How a nanobody fits a papain-family protein from Zophobas morio

The starting design is a nanobody (VHH) that rests its three CDR loops and part of its framework against strands and loops of the target, a peptidase C1A papain C-terminal domain-containing protein from Zophobas morio.

Target sequence: MLFDTNNETSQSVTKINGVYDLLSGDENSLAKAVANNGPVSVGIDATDQLQFYNGGVLYDSTCNDRDLNHGVLVVGYGSEDGYDYWIVKNSWGPQWGESDFYRPIRNHGNNCGIATAASYPSS

Starting nanobody: QVQLQESGGGLVQAGGSLRLSCAASGSTSNIVLMDWDRQAPGKQRELVATIVNGKPPFYADSVKGRFTISRDNAKNTVYLQMNSLKPEDTAVYYCNALEMDSGGPPPSYWGQGTQVTVSS

A model of the two together, with the target as the first chain:
């Protein structure tokens, strides 16, 4: 479910050509942006661990938060079994992951750089 | 269960227009996101446009300004208005819907696709 939460710190955004860039690495700001503005384009460090993902909440121990190589769309977030996660639309087809979606861990050290280069269009 | 049926594909000359429809049927009321993907022969599937209730749509850079996604909640139908079509838009277009508010992995549903062919 897409929703707004009250557990965020102050957000900082920079407008460039009608696009807002979120404060780099700030997962709370990303969650507010998704809840308030809708889907948010992000970069990630996509690795072999992601390529072979087939379901569940993913913590990738091999990626970093700076060398982003793949663009995906964050469409929501949630929690399961005590772990926070993002809901992310990929573009590798319905046979990959959870029918072309995946759930990377959220609030666990900006895993794979999901909040490093987040942006969304201005209203 | 939710079933998705795409329609509106066909052959059109470059510069022309088509409107794709994706009708959702079944017993689910928790669909919160619908999107269109496409796949051209020999290419990777790509996301084209996404619509979430009450939020601005997302569009891939390759279609911005030419395609418009919209939703008719009374008919449980999502549309993709495709204007100024180019041969590069030739692909099978797939409709996808995501449910939320389940107690596990959010379920999603896919249609069988509809062919769009743009001749030069």
């Amino acid at each position: 479910m897409l929703f707004d939460t009250n557990n965020e710190t102050s957000q900082s955004v920079t407008k460039i050509n009608g696009v807002y860039d979120l404060l780099s690495g700030d997962e709370n700001s990303l969650a507010k942006a998704v809840a308030n503005n809708g889907p948010v384009s992000v970069g990630i460090d996509a690795t072999d661990q992601l390529q072979f993902y087939n379901g569940g909440v993913l913590y990738d121990s091999t990626c970093n938060d700076r060398d982003l190589n793949h663009g995906v769309l964050v469409v929501g977030y949630g929690s399961e079994d005590g772990y926070d996660y993002w809901i992310v639309k990929n573009s590798w087809g319905p046979q990959w992951g959870e029918s072309d979606f995946y759930r990377p861990i959220r609030n666990h050290g900006n895993n794979c750089g999901i909040a490093t280069a987040a942006s969304y269009p201005s209203s | 269960q939710v079933q998705l049926q795409e329609s509106g594909g066909g052959l059109v000359q470059a510069g022309g227009s088509l409107r794709l429809s994706c009708a959702a049927s079944g017993s689910t009321s928790n669909i919160v996101l619908m999107d269109w993907d496409r796949q051209a022969p020999g290419k990777q599937r790509e996301l084209v446009a996404t619509i979430v209730n009450g939020k601005p749509p997302f569009y891939a850079d390759s279609v911005k300004g030419r395609f418009t996604i919209s939703r008719d909640n009374a008919k449980n139908t999502v549309y993709l208005q495709m204007n100024s079509l180019k041969p590069e838009d030739t692909a099978v277009y797939y409709c996808n819907a995501l449910e939320m508010d389940s107690g596990g992995p959010p379920p999603s549903y896919w249609g069988q696709g509809t062919q769009v062919t743009v001749s030069s």

Numbering is sequential along each chain and follows no antibody scheme. Every structure and outcome here is computed, and none has been confirmed by experiment.

In the nanobody's framework, Asp37 forms a salt bridge with target Lys89, while Leu47 and Trp110 lie against that same lysine. Leu33 in CDR1 meets target Val75, CDR2 covers target Pro39 and Leu73, and CDR3 reaches target Phe101 and Arg103. Each step mutates the template, meaning the best nanobody so far.

Step 1. P56N replaces a CDR2 proline that only grazes target Asn37. How would you describe its predicted impact on binding? Negative, most likely, and the template stays. The variant cannot be placed on the target with confidence, so there are no new contacts to explain the result.

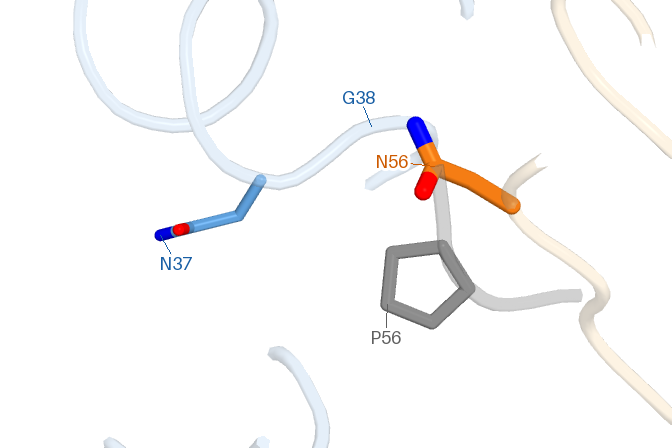
P56N is laid onto the template's pose near target Asn37 and Gly38, with the old side chain gray, the new one orange and target residues blue. Throughout, dashed lines are the polar contacts of just the one model drawn; the description keeps to bonds found in a majority of the models.

Step 2. F58I changes the CDR2 phenylalanine that rests on target Leu73. Should it go forward for affinity maturation? No; it is predicted to undermine binding. No reliable pose emerges. Isoleucine is still hydrophobic, but its short, branched side chain may cover the leucine less well than a broad ring does.

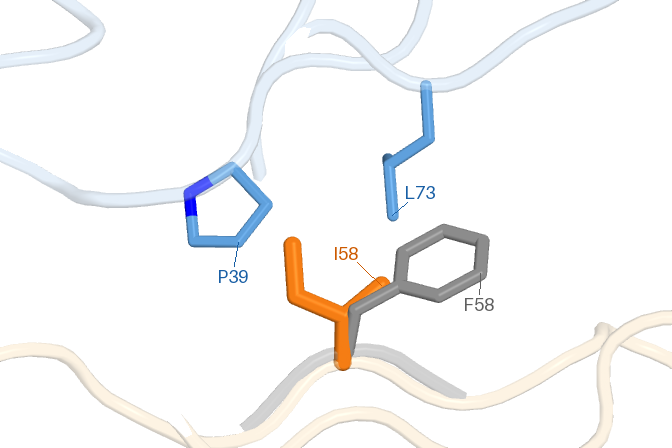
F58I is laid onto the template's pose near target Pro39 and Leu73.

Step 3. T50K alters a CDR2 threonine that also touches target Leu73. What binding do you expect relative to the template? Likely impaired, by prediction, so Thr50 stays. The variant's placement is uncertain. A long, charged lysine plausibly suits this spot poorly, since burial against leucine strips away water without supplying an opposite charge.

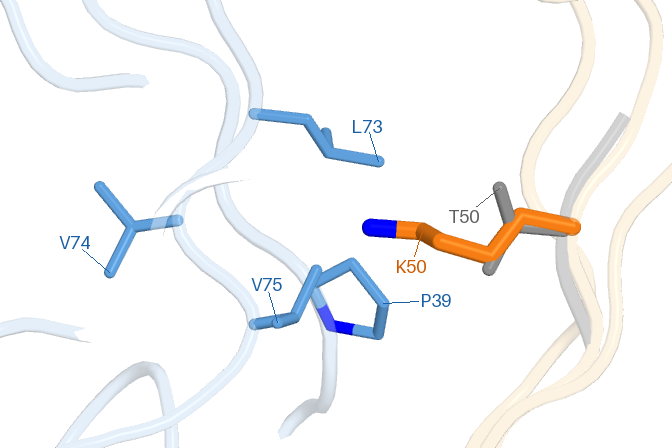
T50K is overlaid on the template's pose beside target Pro39, Leu73, Val74 and Val75.

Step 4. K55F, N96D and M100L come together. Lys55 hydrogen-bonds to the backbone of target Ala35 and Asn36 and lies against target Asn36 and Gly38. Asn96 brushes target Lys89 and Phe101, and Met100 contacts target Leu2. What is the expected affinity change? A decrease, and all three are dropped. The variant has no dependable pose. Phenylalanine cannot make lysine's side-chain hydrogen bonds, which may matter, although no mutation is tested separately here.

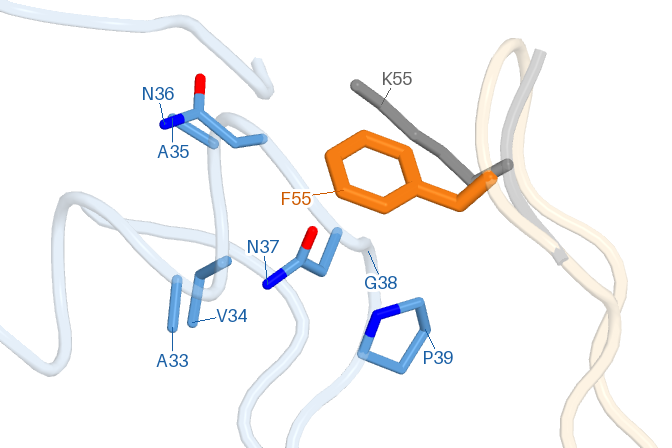
K55F is overlaid on the template's pose beside the target stretch from Ala33 to Pro39.

Step 5. L33Q puts glutamine in place of the CDR1 leucine on target Val75. Would you estimate that it improves, impairs or maintains binding? It likely impairs modelled binding, and Leu33 remains. The complex is too uncertain to inspect, but a polar amide is probably a poor partner for valine, whose side chain offers no hydrogen bonds.

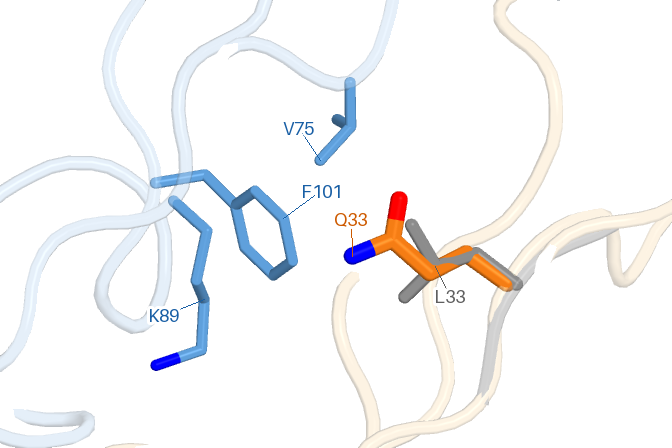
L33Q is laid onto the template's pose near target Val75, Lys89 and Phe101.

Step 6. P56Y swaps the proline that skims target Asn37 for tyrosine. What impact on binding would you predict? Negative, most likely, leaving the template unchanged. With no trustworthy pose, it is unclear whether the added bulk or the loss of proline's backbone constraint is responsible.

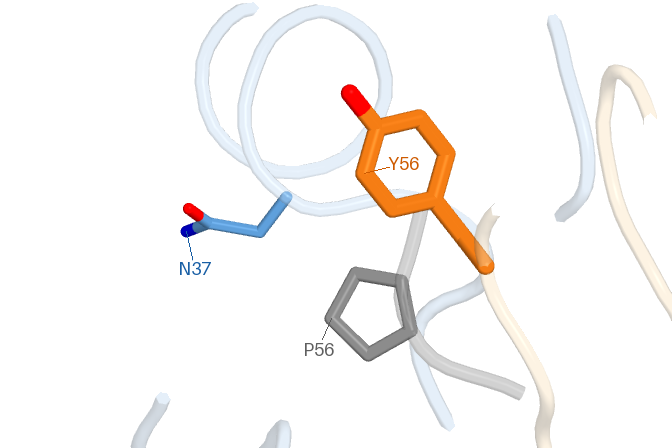
P56Y is overlaid on the template's pose next to target Asn37.

Step 7. D101I, G104H and P105Q all fall in CDR3. The nanobody's Asp101 has no consistent partner, Gly104 grazes target Glu80, and Pro105 leans on target Arg103. Should this set go forward? No; the prediction is that it undermines binding. The variant finds no convincing placement. Replacing both a glycine and a proline could reshape the loop, but the three effects cannot be separated.

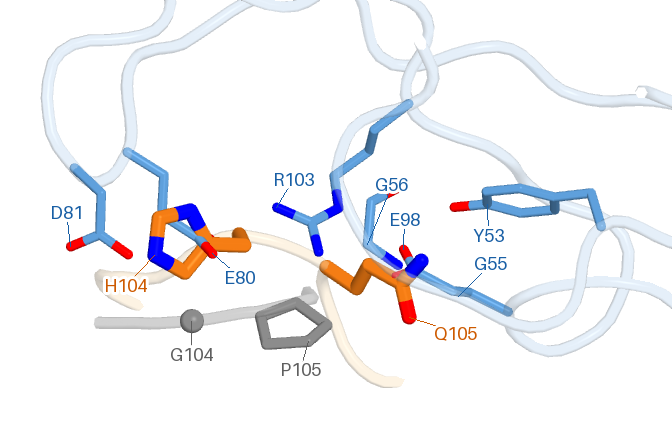
P105Q and G104H are laid onto the template's pose near target Tyr53, Glu80, Asp81, Glu98 and Arg103.

Step 8. F58Y, G104P and P106M change the ring on target Leu73, the glycine grazing target Glu80, and a proline lightly touching target Ile87 and Arg103. How should binding compare with the template's? It is predicted to be greatly improved, and this variant becomes the template. Tyr58 keeps the contact with target Leu73, Pro104 settles against target Glu80, and Met106 has no steady partner. Proline may stiffen CDR3 in a useful shape, though the gain can only be assigned to the three together.

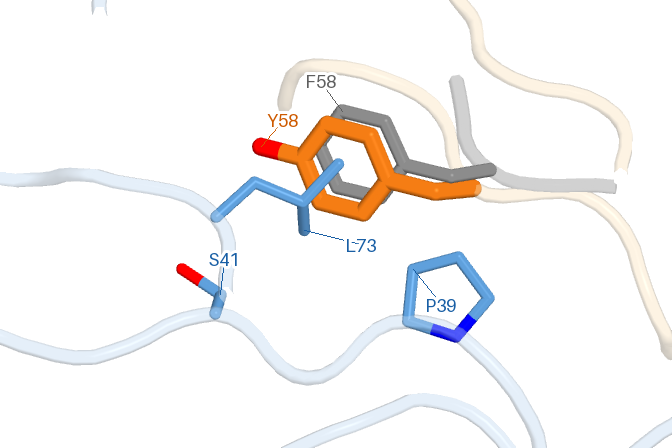
F58Y is shown with target Pro39, Ser41 and Leu73.

Step 9. P56N is now made in the new template, where Pro56 brushes target Asn37 and Pro39. What affinity change do you expect? A large decrease, so the mutation is not kept. Asn56 forms hydrogen bonds with target Asn37, including one between backbones, while the nanobody's Trp110 loses its bond to the backbone of target Ser99. In this template, a local gain may come at the cost of the fit elsewhere.

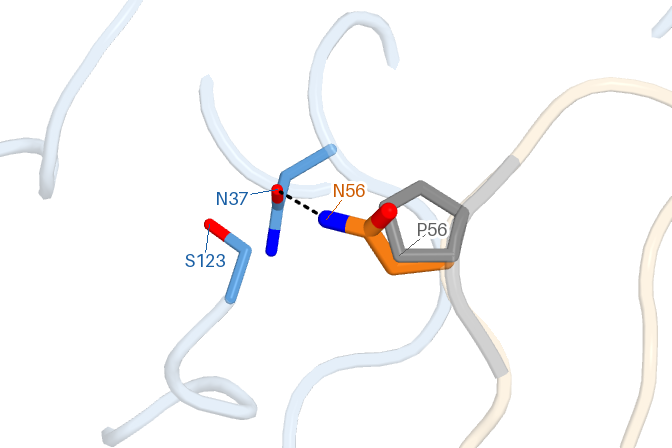
P56N is shown with target Asn37 and Ser123.

Step 10. L98M, P104I and S108L replace the leucine and serine on target Phe101 and the proline on target Glu80. Do they improve, impair or maintain binding? They likely impair it, in the prediction, and are discarded. Met98 reaches target Ile87 as well as Phe101, and Pro107 gains contact with target Glu98 and Phe101. However, Ile104 has no steady partner and Leu108 only skims target Ser99. The contacts given up may outweigh those gained.

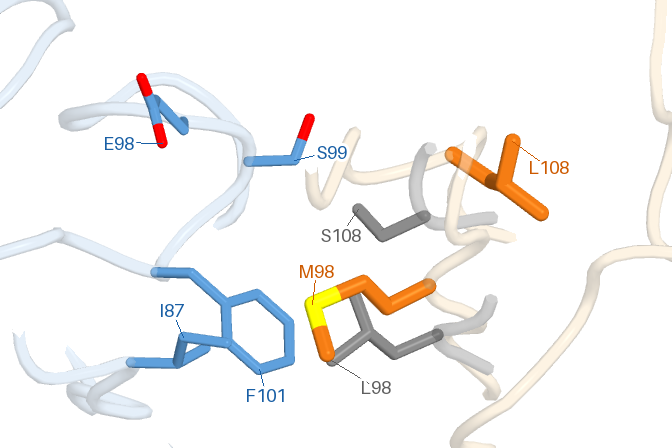
L98M and S108L are shown with target Ile87, Glu98, Ser99 and Phe101.

Step 11. L33A trims the leucine on target Val75 to a methyl group. How would you describe its predicted impact on binding? Strongly negative, most likely, so Leu33 stays. No reliable pose results. Taken with the glutamine variant, this suggests that the position needs both hydrophobic character and enough reach.

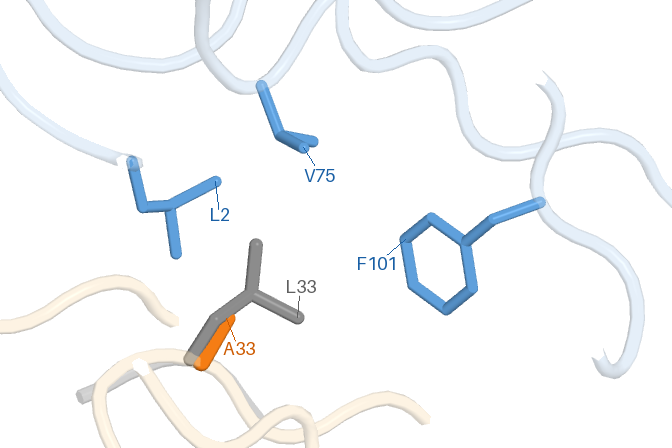
L33A is shown with target Leu2, Val75 and Phe101.

Step 12. D35P, V52T and S108T span all three CDRs. Asp35 lightly touches target Lys89 and Phe101, Val52 lies on target Phe3 and Pro39, and Ser108 meets target Phe101. Should these go forward for maturation? No; they are predicted to undermine binding severely. The pose is uncertain. Proline could disturb the strand around position 35, and threonine adds polarity at a nonpolar contact, but neither explanation is tested alone.

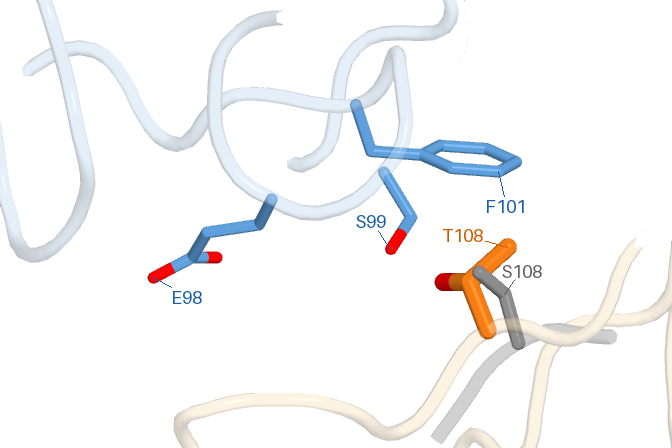
S108T is shown with target Glu98, Ser99 and Phe101.

Step 13. P56N, M100I and S108A replace the proline brushing target Asn37 and Pro39, the methionine on target Leu2, and the serine on target Phe101. What binding do you expect relative to the template? Likely improved, as modelled, and all three join the template. Asn56 again hydrogen-bonds to target Asn37, Ile100 grazes target Val75 and Ile87, and Ala108 skims target Ser99. Met106 now rests on target Arg103. Since P56N alone fares much worse in the same template, one or both of its companions appear to make the difference.

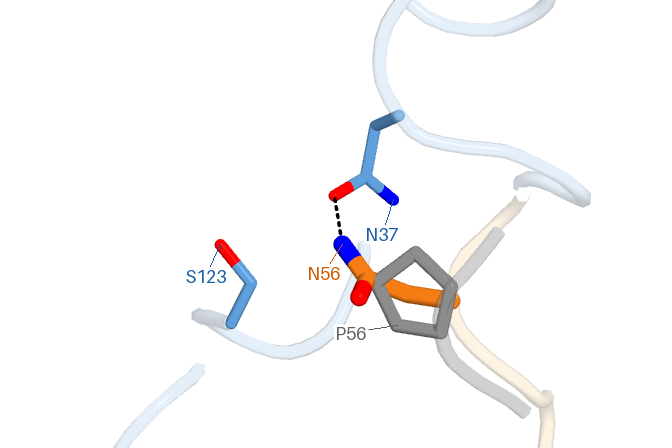
P56N is shown beside target Asn37 and Ser123.

Step 14. L33W, L98Y and I100T affect one patch. Leu33 contacts target Val75 and Phe101, Leu98 shares that phenylalanine, and Ile100 just reaches target Val75 and Ile87. What is the expected affinity change? A large decrease, and the template stands. The variant cannot be placed confidently. Two large rings may crowd the patch while threonine makes it more polar, though their separate contributions are unknown.

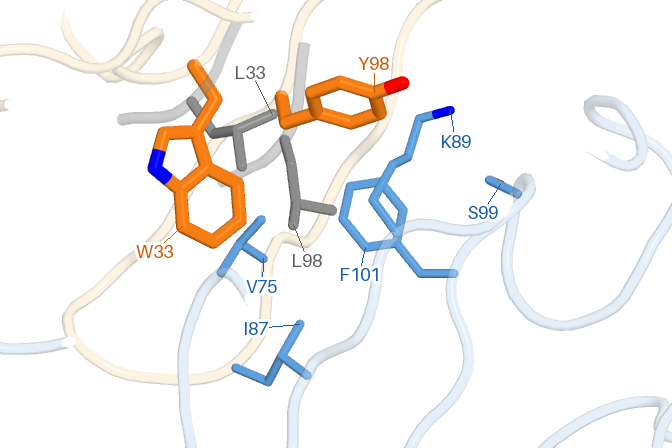
L33W and L98Y are shown with target Val75, Ile87, Lys89, Ser99 and Phe101.

Step 15. G103S adds a small side chain at a CDR3 glycine with no lasting target contact. Does it improve, impair or maintain binding? It likely improves predicted binding, and it enters the template. Ser103 has no lasting contact either, so direct interactions do not explain the gain. Serine may restrict the loop and help position its neighbours: Ile100 now sits more firmly on target Val75 and Ile87.

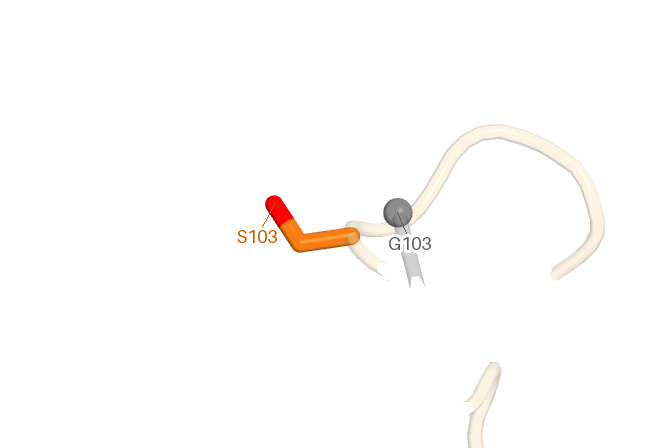
G103S is shown with no target residue near enough to draw.

Step 16. P104M replaces the proline now nestled against target Glu80, Tyr85 and Arg103. What impact on binding would you predict? Strongly negative, most likely, so Pro104 is retained. Met104 finds no steady partner and Ile100 leaves target Val75, although Ala108 gains target Phe101. Isoleucine at 104 also loses contact in step 10, suggesting that proline's compact, rigid ring matters more than hydrophobic bulk.

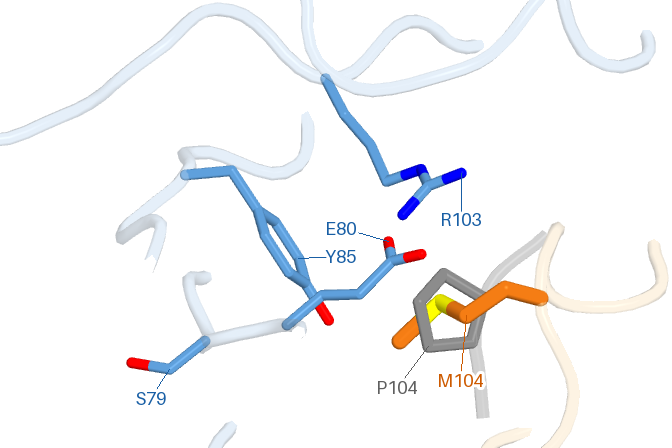
P104M is shown with target Ser79, Glu80, Tyr85 and Arg103.

Step 17. V52Y puts tyrosine in place of the CDR2 valine on target Pro39. Should it go forward? No; it is predicted to weaken binding greatly. Tyr52 keeps that contact and adds a hydrogen bond to the backbone of target Val75, but Thr50 comes away from target Leu73. The larger ring may prop CDR2 off the surface, costing more than the bond returns.

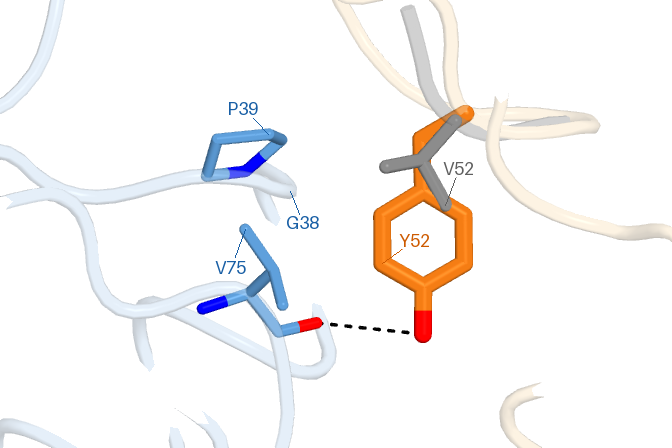
V52Y is shown with target Gly38, Pro39 and Val75.

Step 18. P105K changes a proline that now only brushes target Glu98 and Arg103. How should binding compare with the template's? It is predicted to be badly impaired, and Pro105 stays. Lys105 merely grazes target Glu98. Ile100 loses target Val75 and Ile87, and Pro104 trades its packing against target Arg103 for a backbone hydrogen bond. Val52 gains target Phe3 and Ala108 gains target Phe101, apparently too little to compensate. Pro105 probably helps shape the loop despite touching little itself.

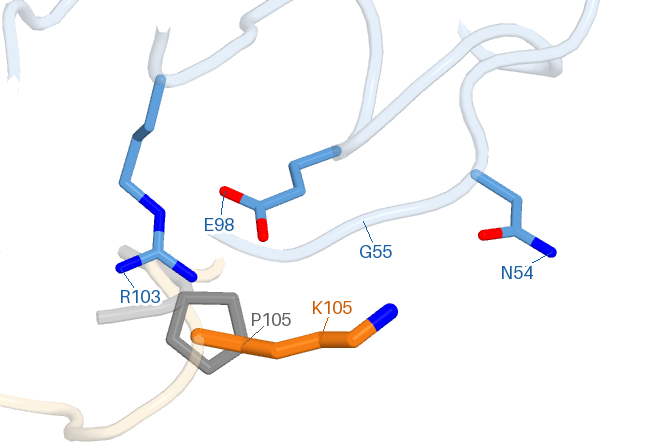
P105K is shown with target Asn54, Gly55, Glu98 and Arg103.

The best design overall is the template from step 15, carrying P56N, F58Y, M100I, G103S, G104P, P106M and S108A. It is predicted to bind far better than the start, with a confidently modelled interface.

Final nanobody: QVQLQESGGGLVQAGGSLRLSCAASGSTSNIVLMDWDRQAPGKQRELVATIVNGKNPYYADSVKGRFTISRDNAKNTVYLQMNSLKPEDTAVYYCNALEIDSSPPMPAYWGQGTQVTVSS

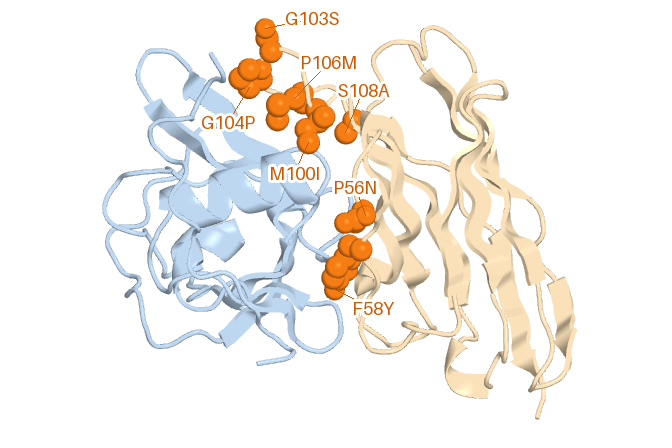
The whole final complex is shown with the target pale blue, the nanobody pale orange and the side chains that differ from the start as orange spheres.

What does this target want from a binder? The predictions favor medium-sized hydrophobic side chains over target Val75, Ile87 and Phe101, supplied by the nanobody's Leu33, Leu98, Ile100 and Met106, with Asn96 alongside. In CDR2 they favor compact Thr50 and an aromatic residue at 58 on target Leu73, and a small valine at 52 on target Pro39. Lys55 and Asn56 hydrogen-bond to the backbone of target Ala35 and Asn37, respectively, although Asn56 is favored only in company with Ile100 and Ala108.

In CDR3, the predictions favor Ser103, Pro104 and Pro105, probably for the loop shape they set, with Pro104 against target Glu80, Tyr85 and Arg103. The framework's acidic Asp37, aliphatic Leu47 and aromatic Trp110 surround target Lys89 in both the starting and final designs, but no step tests them.

The predictions argue against shrinking position 33 or making it polar, putting lysine at 50 or a large ring at 52, removing the ring at 58, and replacing the prolines at 104 and 105. They also caution against accepting a new hydrogen bond when it displaces contacts elsewhere in the interface.